# Designing a nanobody against a DUF6881 domain-containing protein from Chitinophaga

Target sequence: MEYLKISWLHRFEDQPIFLYSEIDNQRFENRKIEIYEDGSFGIANCNFHFGGTALSDLVMPEIADISGDKQFFPELITQAEFELIWNQYYYFLS

Starting nanobody, numbered sequentially along the chain like the target: QVQLVESGGGLVQAEGSLRLSCLVSGDVGYASSMGWYRQAPGKQREFVARIIWGISIRYADSVRGRFTISKDNSKKTLYLQMGSLQPEDTAVYYCRLLDEDDYWGQGTQVTVSS

Predicted complex (target, then binder):
Amino acid sequence: MEYLKISWLHRFEDQPIFLYSEIDNQRFENRKIEIYEDGSFGIANCNFHFGGTALSDLVMPEIADISGDKQFFPELITQAEFELIWNQYYYFLS
Amino acid sequence: QVQLVESGGGLVQAEGSLRLSCLVSGDVGYASSMGWYRQAPGKQREFVARIIWGISIRYADSVRGRFTISKDNSKKTLYLQMGSLQPEDTAVYYCRLLDEDDYWGQGTQVTVSS
């Protein structure tokens, strides 16, 4: 599993500012978190989705390709960091 | 200057399919997010689908499973494949491109008859 955080620099209220993905060995998403500037959010896994967020069925681009867009700031994060963010939002809903 | 031109709209019977296209022209440095919105008569414009540079796709709940958004960067074209169309999908469909600025097309009419 690989864990990706993408910070997206923009001025639009209806687009996420942080995107978190848990990605398998074939670079498909297993879990996703989208966070908006106003604190609203979306999360998804294979059995659950909230806030309009759904798992992409696309192969996730490599970090080098993502960082080719000047507004995107991708970084690899640890599983521990991903789980902390996921548990914050997931258990808020339950 | 950036221009978005939608095409592919028209009249279709219920349960039918249409494919909308949005051609991006002009000097676009990069496109971070593209999407489709629609506006039925007397209603506010509503979100339909969005793609963020190959890393995220989102659909409105009302179209999930019936519509598919995609883009072809080599052709500078955004697509919306619409299936299982119903009369409530009748609207003007607008293409949106977000980078440093917010760009909208002129819209293409989709009419679904019962």

All structures and binding effects described here were computed, and none should be taken as a laboratory measurement.

## The CDR loops and their partners

The first trial, S56->Y in CDR2, left predicted binding essentially unchanged. The serine had hydrogen-bonded to target E34, whereas the tyrosine lay against target I6, L19 and K32 and bonded to target S21. Neighbouring binder I55 gained target L58 but lost I6 and F72. Gains and losses apparently balanced, and the serine was kept.

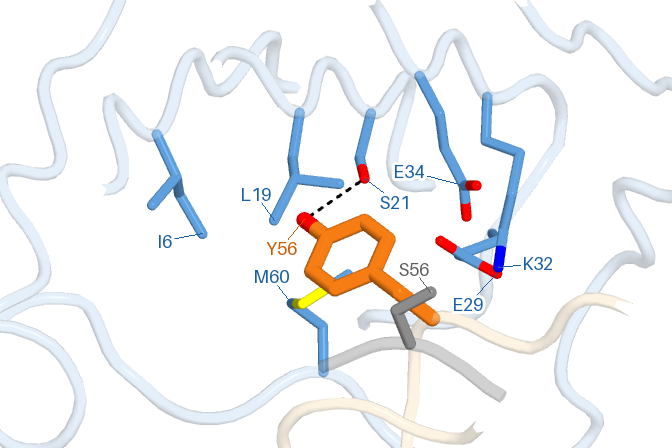
S56->Y near target I6, L19, S21, K32 and E34, with the old side chain in gray, the new one in orange and target residues in blue. Only one of the repeated predictions is pictured each time, with dashes for its possible hydrogen bonds; the description keeps to bonds found in a majority of the models.

D102->R in CDR3 reduced predicted binding. The aspartate had rested on target F12, but the arginine found no lasting partner, and binder I52 and I55 lost contact with target P16 and F72, respectively. The charge reversal may have unsettled the binder's seating, although the contacts did not show how.

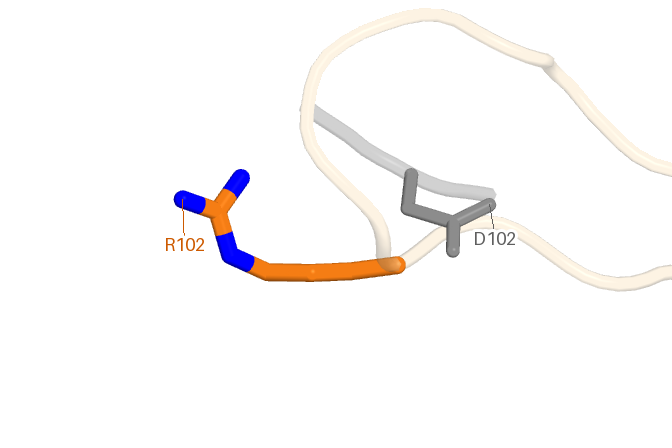
D102->R, with the old binder laid onto the new pose and no target residue near enough to draw.

The next trial combined Y30->G in CDR1, Y59->F in CDR2 and D102->P in CDR3, and came out behind in the prediction. Glycine gave up most of the tyrosine's contact with target D69, and proline did not hold target F12. Position 59 only grazed target G52 either way. No single edit could be blamed.

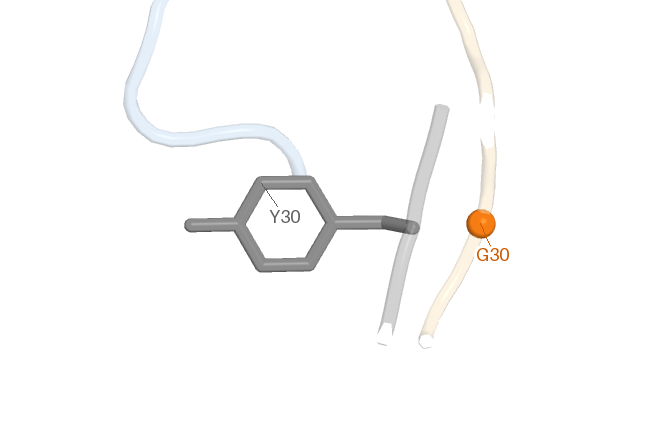
Y30->G, with the old binder laid onto the new pose and no target residue within drawing range.

With S33->E in CDR1, predicted affinity decreased. Like the serine, the glutamate touched target W8 and hydrogen-bonded to target Q15, and it added packing against Q15. The contacts therefore did not explain the decline, but a larger, charged group may have been costly to bury beside the tryptophan.

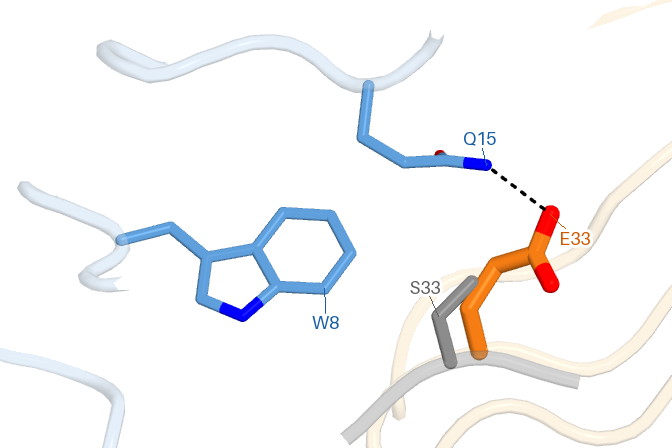
S33->E beside target W8 and Q15.

I52->Y in CDR2 was predicted to diminish binding sharply. The isoleucine had nestled among target W8, P16 and F72, a nonpolar cluster suited to a compact hydrocarbon side chain. The tyrosine variant could not be placed reliably on the target, so crowding by the ring was only a possible cause.

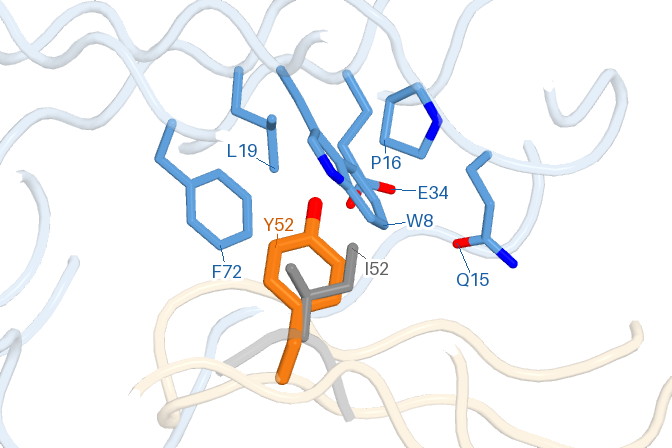
I52->Y among target W8, Q15, P16, L19 and F72.

D102->G in CDR3 made no appreciable difference to predicted binding and was not retained. Contact with target F12 faded, while binder framework residue Y37 gained a hydrogen bond to target D14 and binder R50 replaced S33 in bonding to target Q15. Close contact with F12 thus seemed dispensable at position 102, and was unlikely by itself to explain the arginine result.

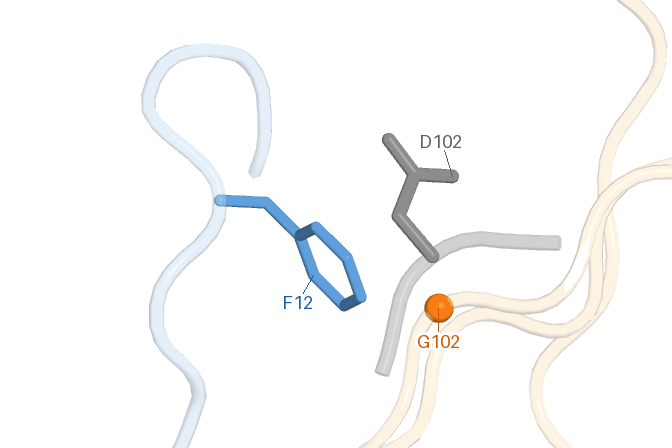
D102->G near target F12.

## Along CDR2

R58->K improved predicted binding and was carried forward. Lysine preserved the hydrogen bond to target Y36 and the contact with target G52, but dropped arginine's bond to the backbone of target G51. The contacts offered no clear reason for the gain, though the slimmer side chain may have fitted more easily beside this glycine-rich loop.

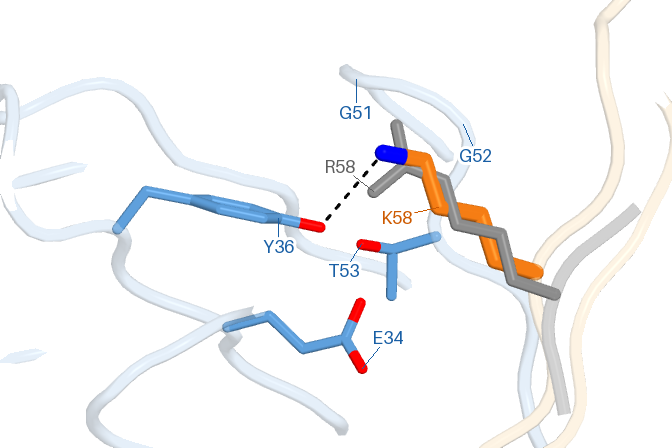
R58->K with target E34, Y36, G51, G52 and T53.

Added to that design, G54->D increased predicted affinity and was also kept. Glycine had only brushed target L58 and P61, whereas aspartate settled against P61. The benefit may have come from this added contact, or from restraining a loop that glycine had left flexible.

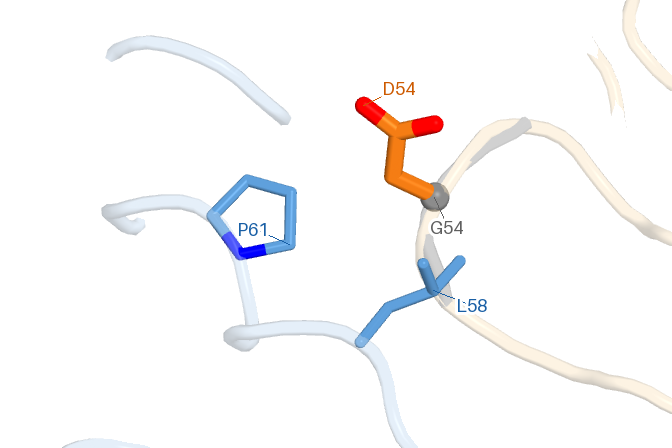
G54->D next to target L58 and P61.

R50->D fell behind the best design so far in the prediction. Arginine had formed a salt bridge with target E34 and a hydrogen bond to target Y36, while the short aspartate merely skimmed target Q15. Binder K58 took over the salt bridge, evidently without making up the loss. A long, positive side chain appeared better matched to this acidic site.

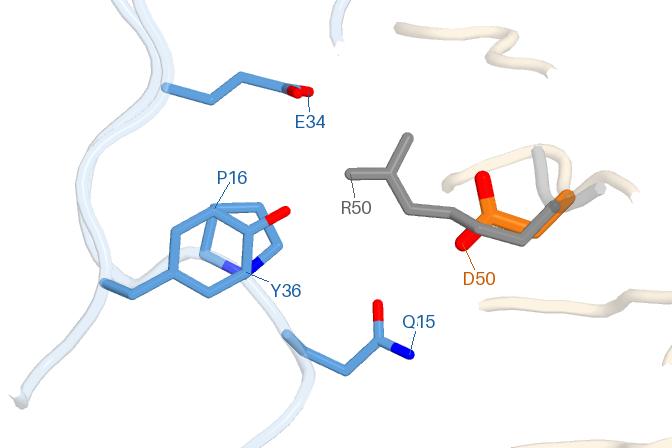
R50->D with target Q15, P16, E34 and Y36.

K58->L was expected to hurt binding. Leucine spread across target G52, T53 and A54 but could not hydrogen-bond to target Y36, and binder framework residue R64 lost its hold on T53 and A54. Since both lysine and arginine had bonded to Y36, a long hydrogen-bond donor seemed more useful here than extra nonpolar contact.

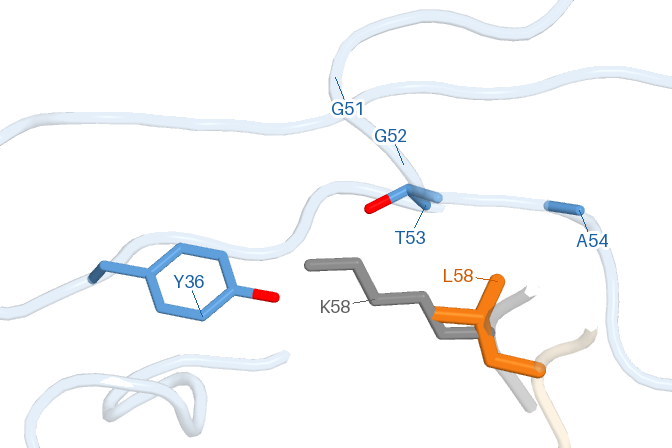
K58->L with target Y36, G51, G52, T53 and A54.

Together, W53->V, D54->W and S56->N greatly reduced predicted binding. The tryptophan at 53 had covered target P61, D65, I66 and F72, of which valine reached only F72. The new tryptophan at 54 touched P61 just as aspartate had, and asparagine exchanged the bond to target E34 for contact with target L19. Losing the broad ring at 53 was a plausible cause, but it was not tested alone.

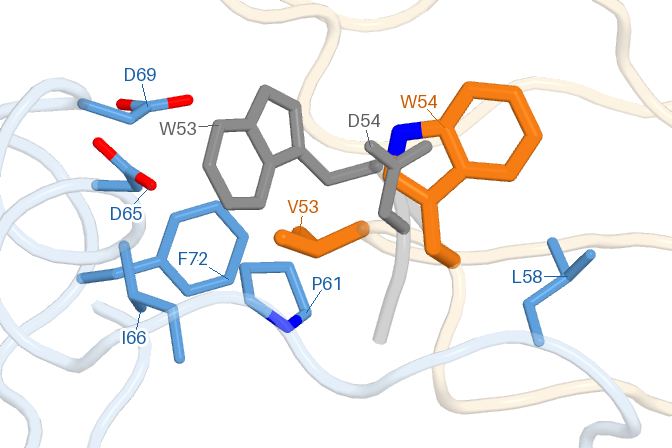
W53->V and D54->W with target L58, P61, D65, I66 and F72.

## CDR1 and the target's nonpolar surface

Predicted affinity stayed about level with S32->P in CDR1, and the edit was not adopted. Serine had touched target W8 and hydrogen-bonded to target Q71, whereas proline made no persistent contact. Binder D54 gained contact with target L58. Either this compensated, or the serine had been contributing little.

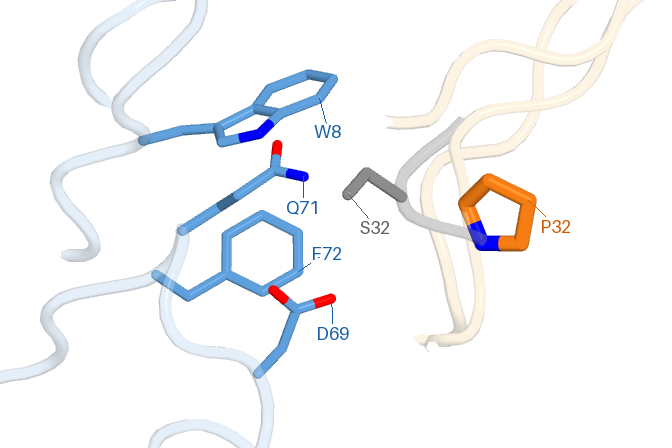
S32->P near target W8, D69, Q71 and F72.

A31->F and S32->K in CDR1, with D101->L in CDR3, came out ahead in the prediction, and all were carried forward. Lysine kept serine's interactions, extended along target Q71 and F72, and formed a salt bridge with target D69. Neither F31 nor L101 engaged the target consistently. Binder I55 gained target L19 while I52 lost F72. The new charge pair was the most visible explanation, although the trial did not isolate it.

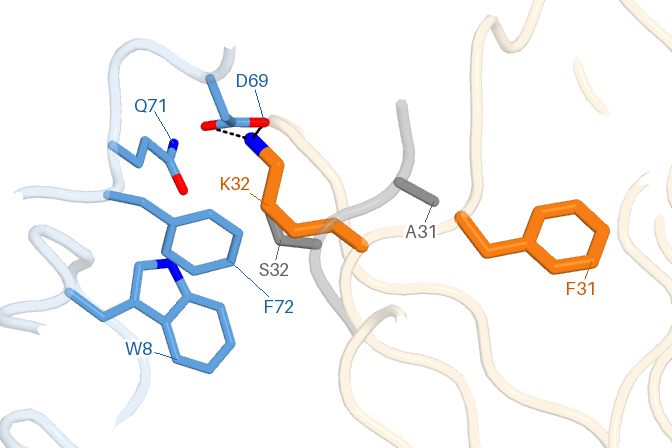
S32->K and A31->F with target W8, D69, Q71 and F72.

For I52->R in CDR2, predicted affinity decreased steeply. Isoleucine had been lying against target W8 and P16, and with arginine no trustworthy binding arrangement emerged. Taken with the tyrosine result, this suggested a snug, nonpolar site with little tolerance for larger side chains bearing polar ends.

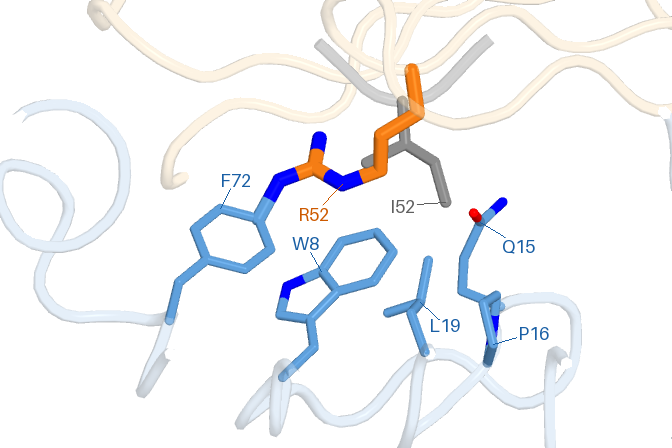
I52->R among target W8, Q15, P16, L19 and F72.

I55->L in CDR2, with L101->G and D102->E in CDR3, was predicted to boost binding and gave the new best design so far. Leucine kept contact with target I6, L19, P61 and F72 and the backbone hydrogen bond to target K32, while trading target M60 for I66. Binder S56 also gained target L19, and both CDR3 positions only brushed target F12. Leucine's branching may have suited the hydrophobic patch better, but the credit could not be divided among the edits.

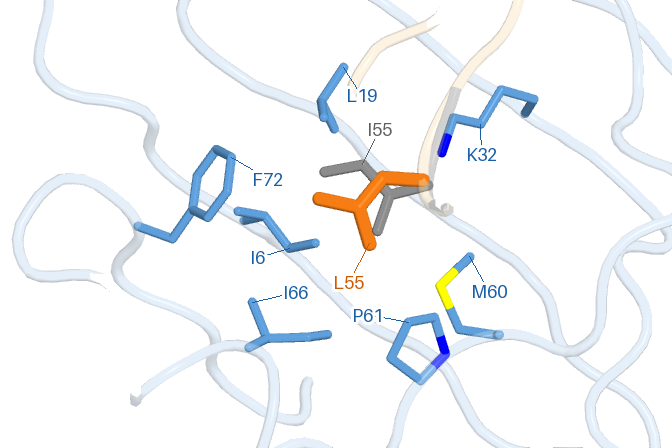
I55->L with target I6, L19, K32, M60, P61, I66 and F72.

## Around target D14 and Q15

Combining S33->T in CDR1, R50->N in CDR2 and R96->L in CDR3 reduced predicted binding severely. Threonine still touched target W8 but lost the bond to target Q15. Asparagine bonded to Q15 instead of target E34 and Y36, and leucine abolished the salt bridge with target D14. Removing positive partners from both acidic sites probably contributed.

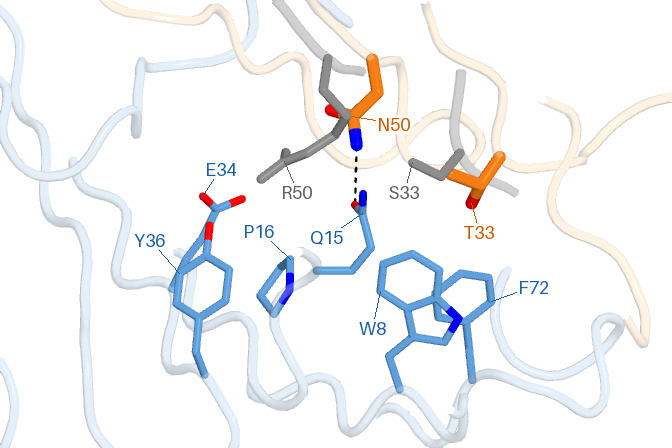
R50->N and S33->T with target W8, Q15, P16, E34 and Y36.

S33->I in CDR1, I57->Y in CDR2 and R96->M in CDR3 came out far behind in the prediction. Isoleucine lay against target W8, F12 and Q15 but could not keep serine's hydrogen bond. Tyrosine preserved the backbone pairing with target A54 and the contact with target S56, but no longer packed against A54. Methionine left target D14 without its salt bridge, and binder R50 shifted from target E34 and Y36 to Q15. Added hydrophobic contact apparently did not repay the polar losses.

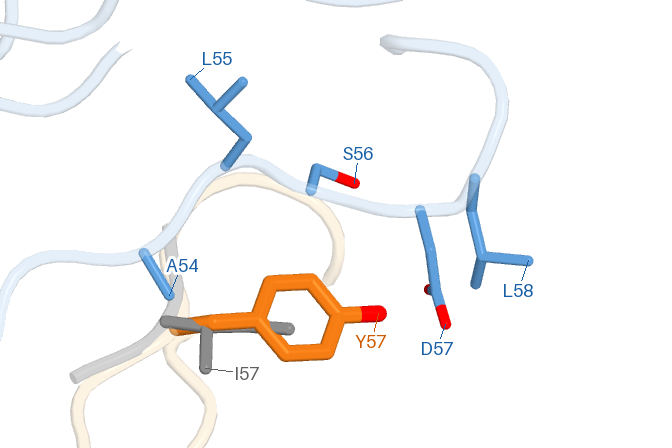
I57->Y along the target stretch from A54 to L58.

I51->P in CDR2, with R96->I and D99->I in CDR3, was expected to hurt binding badly. I51 and D99 had made only glancing contact with target L58 and F12, respectively, while R96 had paired with target D14. The variant had no dependable modelled placement, so its contacts could not be read. Proline may have distorted the strand leading into CDR2, or the missing charge may have mattered.

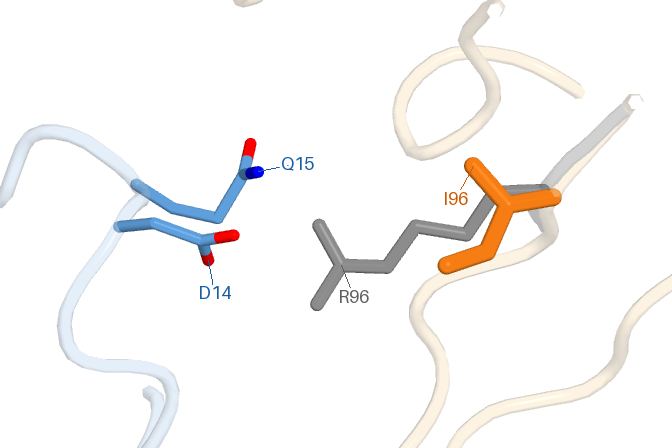
R96->I near target D14 and Q15, with the variant laid onto the earlier design's pose.

## The interface as a whole

The best design overall differed from the start by A31->F, S32->K, G54->D, I55->L, R58->K, D101->G and D102->E. Its predicted binding was greatly improved, and its interface was modelled with confidence.

Final sequence: QVQLVESGGGLVQAEGSLRLSCLVSGDVGYFKSMGWYRQAPGKQREFVARIIWDLSIKYADSVRGRFTISKDNSKKTLYLQMGSLQPEDTAVYYCRLLDEGEYWGQGTQVTVSS

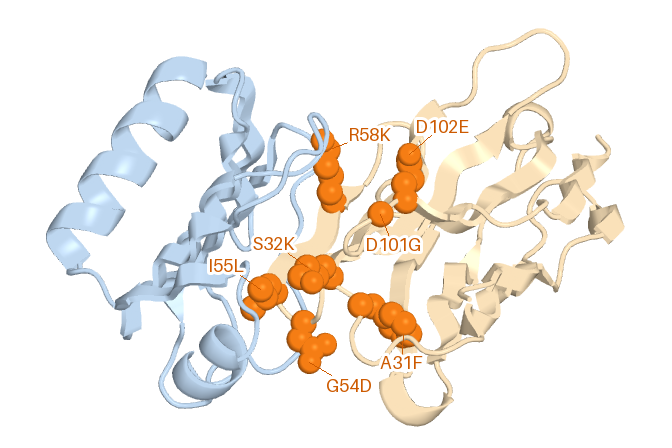
The whole final complex, with the target in pale blue, the binder in pale orange and side chains that differ from the start as orange spheres.

The predictions favored a hydrophobic centre supplied by CDR2: a compact isoleucine at 52 against target W8, P16 and F72, a broad tryptophan at 53 over target P61, D65 and I66, and leucine at 55 in the patch around target I6 and L19. Aspartate was preferred to glycine at 54. Binder I57 and Y59 paired through their backbones with target A54 and G52, a loop also held by binder R64, while binder L98 covered target F12 and Q15.

Around this centre, the predictions favored long, positive side chains: R50 for target E34, K32 for target D69, R96 for target D14, and K58 as a donor to target Y36. The case for K32, W53, L55 and R96 rested on combined edits, although every design lacking R96 fared much worse. Serine suited position 33, between target W8 and Q15, while 56 and 102 allowed some variation. The changes to avoid were bulky, polar-ended residues at 52, acidic residues at 33 or 50, arginine at 102, and nonpolar replacements at 58 or, probably, 96.